# An antibody Fv against a phage XRE family regulator

An arginine on one of the target's helices sits amid the binding site, offering both a positive charge and a long stem for hydrophobic contact. The target is an XRE family transcriptional regulator from unclassified Caudoviricetes, possibly a single domain of it. All structures and binding effects here are computed predictions, and none is a laboratory measurement.

Target: MGVLKIKEAIEMAKSKGVKITQMKIARKIWPDSTPAAQRVNMYNLVNGETARVSPDWIKIISEECGVTADFLLGINKDE

Starting Fv: VH: EVQLVESGGGLIQPGGSLRLSCAASGLTLSDDEMSWVRQAPGKGLEWVSVIYNDRYIYYADSVKGRFTISRDNSKNTLYLQMNSLRAEDTAVYYCARPDYDDPSWGQGTLVTVSS VL: DIQMTQSPSSLSASVGDRVTITCQASQDDSLDLNWYQQKPGKAPKLLIYDDDELYTGVPSRFSGSGSGTDFTFTISSLQPEDIATYYCQQIAINSHTFGQGTRLEIK

Co-folded model of the target and the binder:
Amino acid sequence: MGVLKIKEAIEMAKSKGVKITQMKIARKIWPDSTPAAQRVNMYNLVNGETARVSPDWIKIISEECGVTADFLLGINKDE
Amino acid sequence: EVQLVESGGGLIQPGGSLRLSCAASGLTLSDDEMSWVRQAPGKGLEWVSVIYNDRYIYYADSVKGRFTISRDNSKNTLYLQMNSLRAEDTAVYYCARPDYDDPSWGQGTLVTVSS
Amino acid sequence: DIQMTQSPSSLSASVGDRVTITCQASQDDSLDLNWYQQKPGKAPKLLIYDDDELYTGVPSRFSGSGSGTDFTFTISSLQPEDIATYYCQQIAINSHTFGQGTRLEIK
């Protein structure tokens, strides 16, 4: 799995006035984890250090940022 | 109730070493993000170090190679080992739990580095 | 290290005024961005976390916003008890850098 384009999705969302951050996303992906675990997990996800990425996480990021799953996966189609 | 109590501050000569302690109650340190933050007299806050889940440990550039953050889970205590101290390290040192659901700061311990 | 440039360094305002403080990060590495209030002789108190989330029990006159590397803290109607020094803090995994602080006084 390549590196998900999370930072790019957040920037795109922020440019459209969406109030979103890596940690707002992390709290939705891992609602039962401690804040420390959420920060580490998000850091690893953003940097491609996560061994297995759940499709549910891709869906959450896509919904929160208003981007497609293809955008997040780095599939060179449209935005 | 979360309480953080720093200790180990004092007067030390430049080049000396000192170990600060932060005893925690009302929480288990092994599960938490913990940090050290310092404030020189009359100055602003300066982040010093953070420890996450034992594997992720980071330092401000001004203290890298001289300071070591650690914790002892059996004593529920956070430490800051400070070596090669300089005058610019003079500050009140706080341990902090920067969790947004239960943020906590100690009252601080003063370290004075002077000849 | 990431640098956080906070401005202004001090300001004076009247009760009821809208107060705005800004922070600019040298890099867009934030997981989140916090704002703190510190009164003399006291440890800092968290007001805003994650750019714009109000911490529990903090009055609604405090707010935060931000995009990319530019962040803003606002007090919508200044109260006498808001006299303090305010700090932003960028949270990245490897750096928790504070801004230089803004000393707020009441005219």

Numbering runs sequentially along each chain. The arginine is target R39, which starts out paired with heavy-chain E33 and light-chain D32. Near it lie the target's P35, A36, V40 and Y43, while acidic light-chain loops face the target's K7, K14, K24 and R27. Each variant is compared with the parent, the best design up to that point.

## Heavy-chain Y100S and light-chain D50E

The modelled interaction gets weaker with Y100S and D50E, so the parent stays. In CDR-H3, Y100 lies against target R27 and P35 and hydrogen-bonds to Q38, whereas serine only grazes R27. In CDR-L2, the longer E50 keeps the salt bridge to target R27 and touches M23, but gives up aspartate's bonds to T21 and K24. Either loss could be responsible.

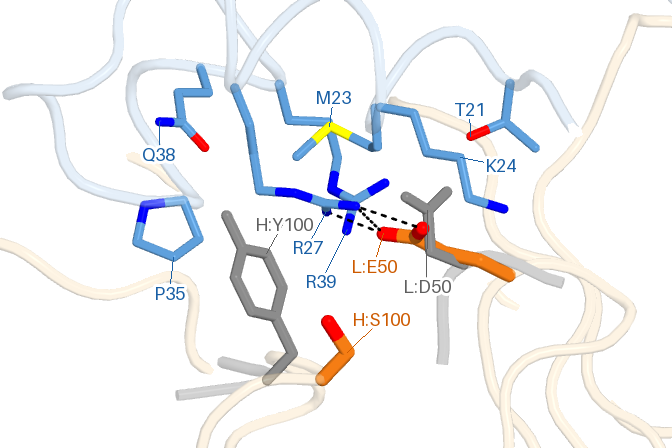
Light-chain D50E and heavy-chain Y100S near target T21, K24, R27 and P35, with old side chains gray, new ones orange and target residues blue. Throughout, dashed lines are the polar contacts of just the one model drawn; only those that persist from model to model count as bonds in the text.

## Light-chain D51G and I91T

Combining D51G with I91T weakens the modelled interaction, and neither is kept. Glycine removes the CDR-L2 salt bridge to target K14 and the contact with T21. In CDR-L3, threonine trades nonpolar contact with target R39 for hydrogen bonds, which apparently do not make up for what the pair loses.

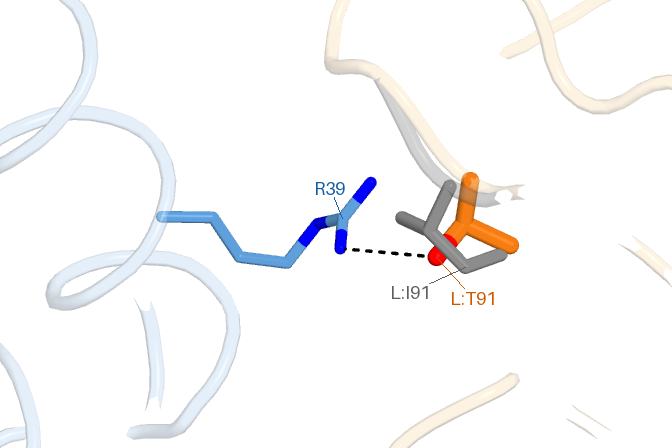
Light-chain I91T beside target R39.

## Heavy-chain E33I and light-chain L31I

With E33I and L31I, the modelled interaction gets stronger, and this variant becomes the parent. In CDR-H1, I33 still rests against target A36 and R39, though the salt bridge is gone. A nonpolar side chain may suit the alanine and the arginine's stem, especially as light-chain D32 still pairs with the charge.

In CDR-L1, I31 keeps target Q22 and M23 but leaves R39 and M42. Elsewhere, light-chain D52 reaches target K19, and framework G66 gains a backbone hydrogen bond to K14. The credit cannot be divided between the substitutions.

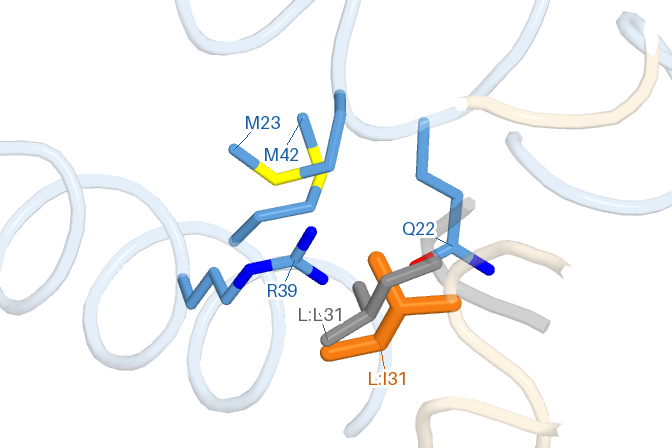
Light-chain L31I among target Q22, M23, R39 and M42.

## Heavy-chain D99E and light-chain D50S

D99E and D50S leave the modelled interaction about the same and are not adopted. In CDR-H3, E99 stays against target P35 and adds a salt bridge to R39. S50 replaces the salt bridge to target R27 with a hydrogen bond and loses T21. Gain and loss may cancel, or both may be small.

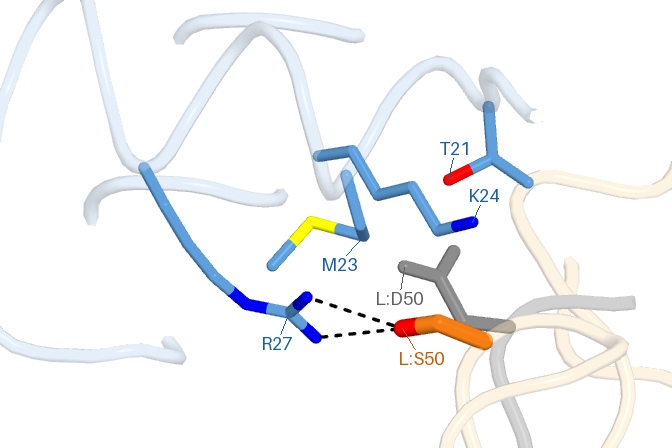
Light-chain D50S near target T21, M23, K24 and R27.

## Heavy-chain I33G and light-chain D52G

A weaker modelled interaction follows I33G and D52G, leaving the parent in place. G33 scarcely reaches target A36 and loses R39. In CDR-L2, G52 gives up both the contact with target K19 and the salt bridge to K24. Lost side-chain contact is the likely cost, though glycine may also loosen the loops.

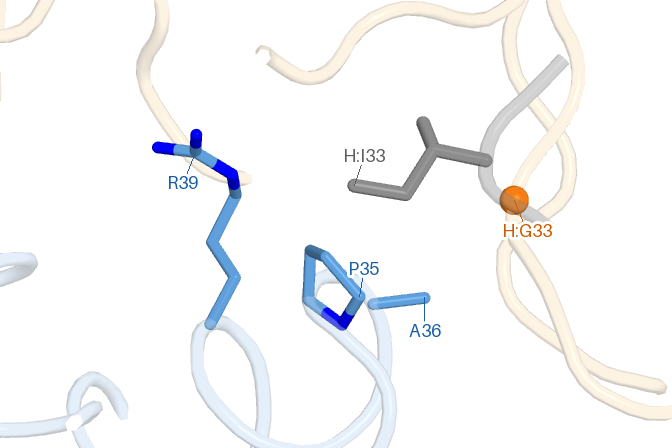
Heavy-chain I33G near target P35, A36 and R39.

## Heavy-chain D99W with light-chain I31L and I93F

The modelled interaction holds roughly steady under D99W, I31L and I93F, so the parent is unchanged. W99 contacts target R39 where aspartate touched P35, and L31 meets Q22 and M23 just as isoleucine does. In CDR-L3, F93 keeps target V40 and Y43 and extends to R39, suggesting room for a larger hydrophobe. Against this, light-chain backbone hydrogen bonds to target K7 and K14 disappear.

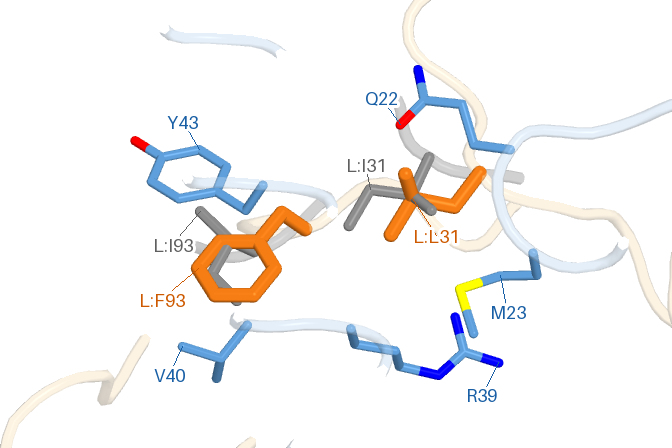
Light-chain I31L and I93F with target Q22, M23, R39, V40 and Y43.

## Light-chain D51H and I93D

D51H together with I93D makes the modelled interaction much weaker, and both are dropped. Histidine stays against target T21 but loses the K14 salt bridge. D93 leaves target V40 and only brushes Y43. The pair removes an acid from a lysine and places one beside a hydrophobic patch, and both mismatches probably count.

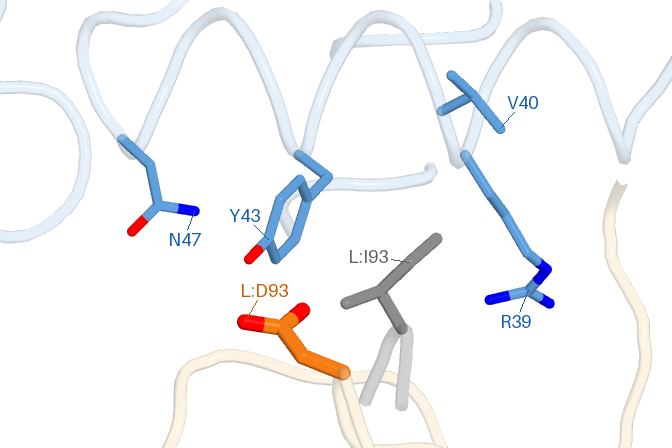
Light-chain I93D near target R39, V40, Y43 and N47.

## Light-chain D52F and I93V

For D52F and I93V, the modelled interaction gets weaker and the parent stands. F52 spreads across target K19, I20 and T21 but cannot form the salt bridge to K24. The smaller V93 touches target Y43 and no longer reaches V40. The ring's added contact seems too little to offset these losses.

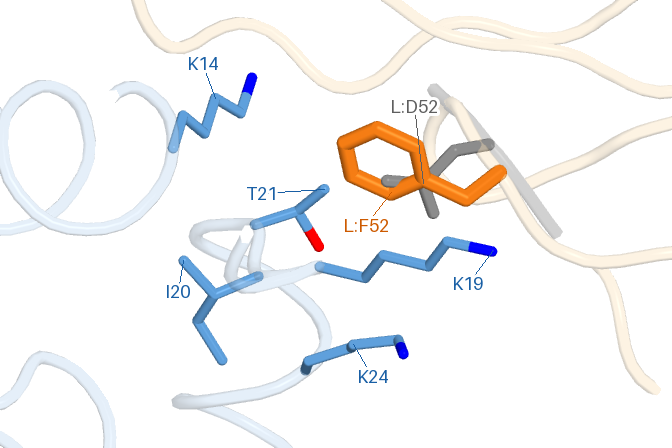
Light-chain D52F among target K14, K19, I20, T21 and K24.

## Heavy-chain D31S and light-chain E53R

The modelled interaction weakens sharply with D31S and E53R, which are discarded. In CDR-H1, D31 rests on target T34, while serine makes only glancing contact with T34 and A36. In CDR-L2, arginine forfeits the salt bridge to target K24 and brings a positive charge near R27. The binder shifts on the target, plausibly through repulsion, although the charge reversal is not tested alone.

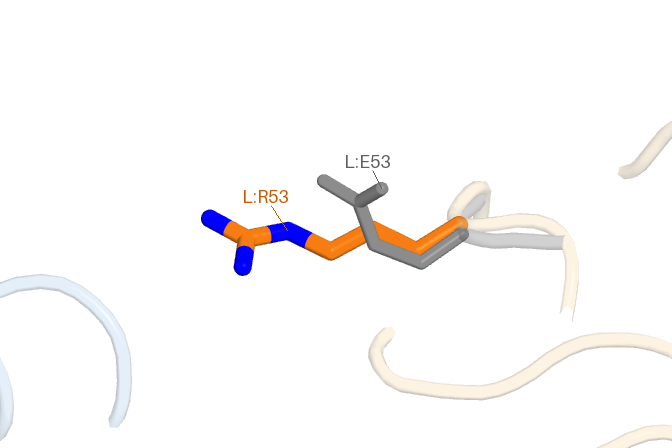
Light-chain E53R, with the parent laid onto the new pose and no target residue near enough to draw.

## Heavy-chain D99Y with light-chain I31L and S95P

D99Y, I31L and S95P yield a far weaker modelled interaction and are not kept. In the parent, D99 touches target P35, I31 touches Q22 and M23, and S95 has no consistent target contact. The variant cannot be placed reliably on the target, so contacts offer no explanation. Proline could distort CDR-L3, but that is conjecture.

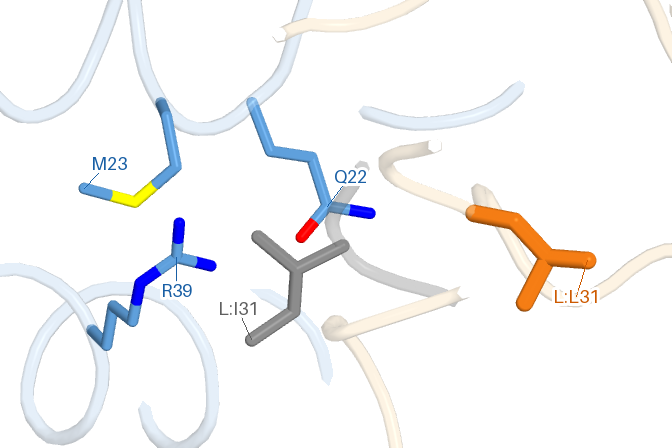
Light-chain I31L near target Q22, M23 and R39, with the variant laid onto the parent's pose.

## Heavy-chain D99W and light-chain I31L

On their own, D99W and I31L make the modelled interaction weaker, so the parent remains. W99 keeps target P35, and L31 adds R39 and M42 to Q22 and M23, so these contacts do not account for the decline. The same pair comes out level when light-chain I93F is included, which suggests that phenylalanine helps in this background.

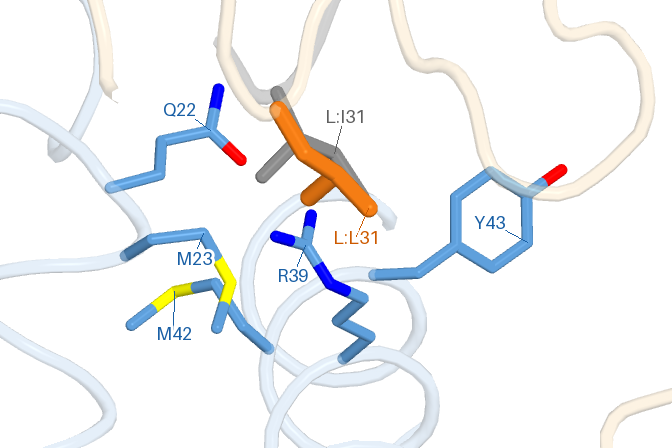
Light-chain I31L among target Q22, M23, R39, M42 and Y43.

## Heavy-chain P98E with light-chain D32Q and H96F

P98E, D32Q and H96F strengthen the modelled interaction, and all pass into the new parent. In CDR-L1, Q32 turns a salt bridge with target R39 into a hydrogen bond. E98 and F96, in the CDR3 loops, sit at the fringe of that arginine, where the old residues make no lasting contact.

Elsewhere, heavy-chain Y100 gains target M23 and light-chain D50 regains its K24 salt bridge, while heavy-chain Y52 loses R39 and V40. The benefit may come from loops settling differently, and no single substitution can claim it.

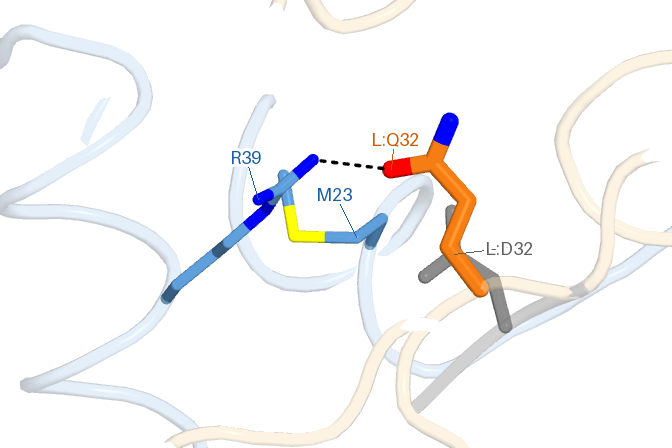
Light-chain D32Q beside target M23 and R39.

## Heavy-chain E98D and light-chain E53P

Under E98D and E53P the modelled interaction gets stronger, making this variant the parent. D98 remains marginal to target R39. P53 keeps contact with target K24 but loses the salt bridges to K19 and K24. Heavy-chain Y52 returns to target R39 as light-chain Q32 loses its hydrogen bond there. The contacts do not readily explain the gain, though proline may stiffen CDR-L2 in a useful shape.

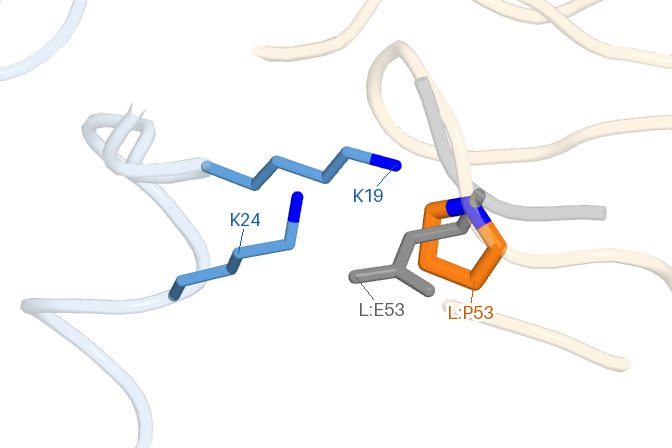
Light-chain E53P beside target K19 and K24.

## Heavy-chain Y100I and light-chain D50Q

The modelled interaction becomes much weaker with Y100I and D50Q, and the parent is retained. Y100 ordinarily covers target M23 and R27, while D50 hydrogen-bonds to T21 and K24. No dependable placement emerges for the variant, so its contacts are unknown. Losing the ring and the short acid together may leave this part of the site poorly anchored.

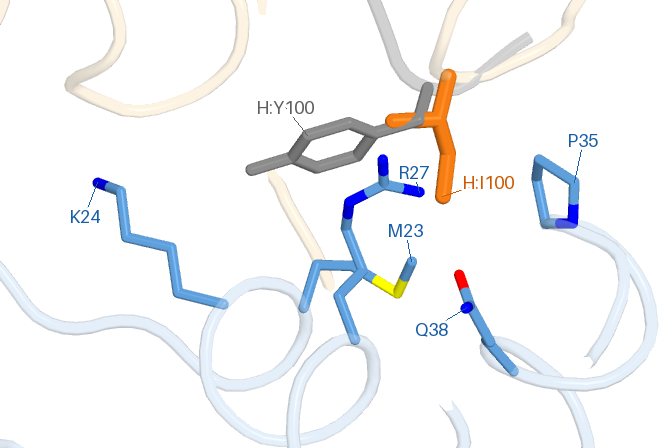
Heavy-chain Y100I near target M23, K24, R27 and P35, with the variant laid onto the parent's pose.

## Light-chain D52E and F96E

D52E and F96E bring no appreciable change in the modelled interaction and are not carried forward. E52 preserves both the contact with target K19 and the salt bridge to K24, so either acid appears to fit. E96 forms a salt bridge with target R39, which phenylalanine only skirts, but the variant gains nothing overall.

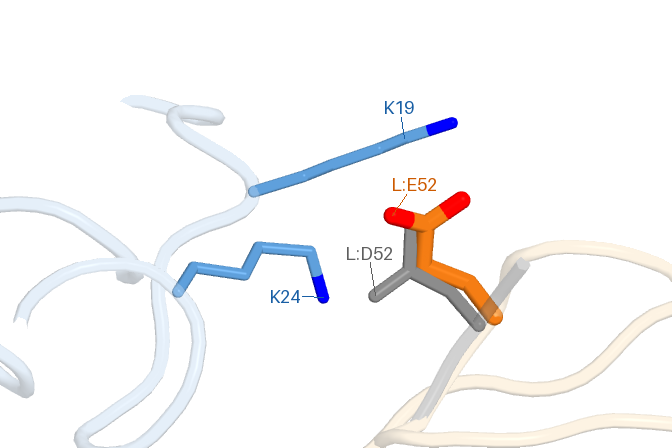
Light-chain D52E beside target K19 and K24.

## Heavy-chain Y52F and Y100D

With Y52F and Y100D, the modelled interaction weakens, and both are set aside. In CDR-H2, F52 keeps target R39 and adds A36. D100 forms a salt bridge with target R27 but gives up the ring's contact with R27 and M23. That lost surface is the likelier cost, since light-chain D50 also gains salt bridges to target K24 and R27 without rescuing the variant.

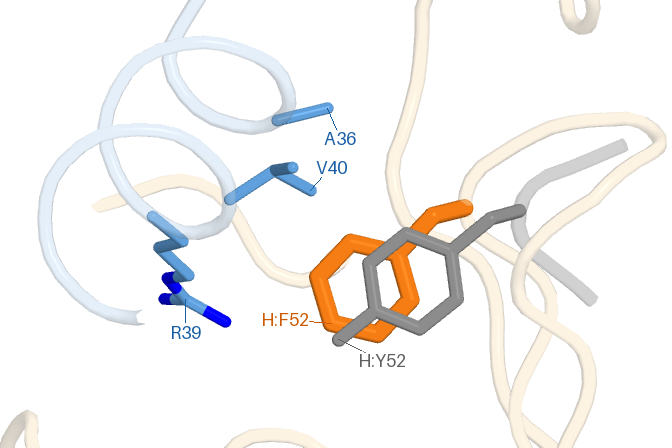
Heavy-chain Y52F near target A36, R39 and V40.

## The resulting design and what the target wants

The best design is the one produced by heavy-chain E98D and light-chain E53P. Relative to the start, it carries heavy-chain E33I and P98D with light-chain L31I, D32Q, E53P and H96F. Its modelled interaction is much stronger, and its interface is predicted with confidence.

Final Fv: VH: EVQLVESGGGLIQPGGSLRLSCAASGLTLSDDIMSWVRQAPGKGLEWVSVIYNDRYIYYADSVKGRFTISRDNSKNTLYLQMNSLRAEDTAVYYCARDDYDDPSWGQGTLVTVSS VL: DIQMTQSPSSLSASVGDRVTITCQASQDDSIQLNWYQQKPGKAPKLLIYDDDPLYTGVPSRFSGSGSGTDFTFTISSLQPEDIATYYCQQIAINSFTFGQGTRLEIK

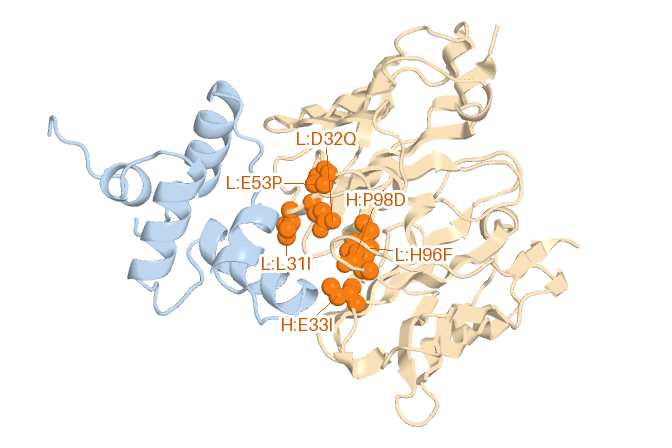
The final complex, with the target pale blue, the binder pale orange and side chains that differ from the start as orange spheres.

Because substitutions come in groups, preferences at single positions are inferences. Around target R39, the predictions favor nonpolar contact from heavy-chain Y52 and light-chain I31, I91 and I93, with heavy-chain I33 on neighboring A36. Variants that add a salt bridge to R39 only break even. Target V40 and Y43 suit isoleucine or phenylalanine at light-chain 93, and target M23 and R27 suit tyrosine at heavy-chain 100, where every replacement belongs to a variant predicted to be weaker.

Along the target's lysines, the predictions favor a polar, acidic CDR-L2: light-chain D50 hydrogen-bonding to T21 and K24, D51 paired with K14, and either acid at 52 paired with K24. Light-chain 53 accommodates proline, and framework residues 66 to 68 add hydrogen bonds to target E11 and K14. The predictions argue against a positive charge at light-chain 53, an acid or smaller side chain at light-chain 93, and glycine in place of side chains that touch the target.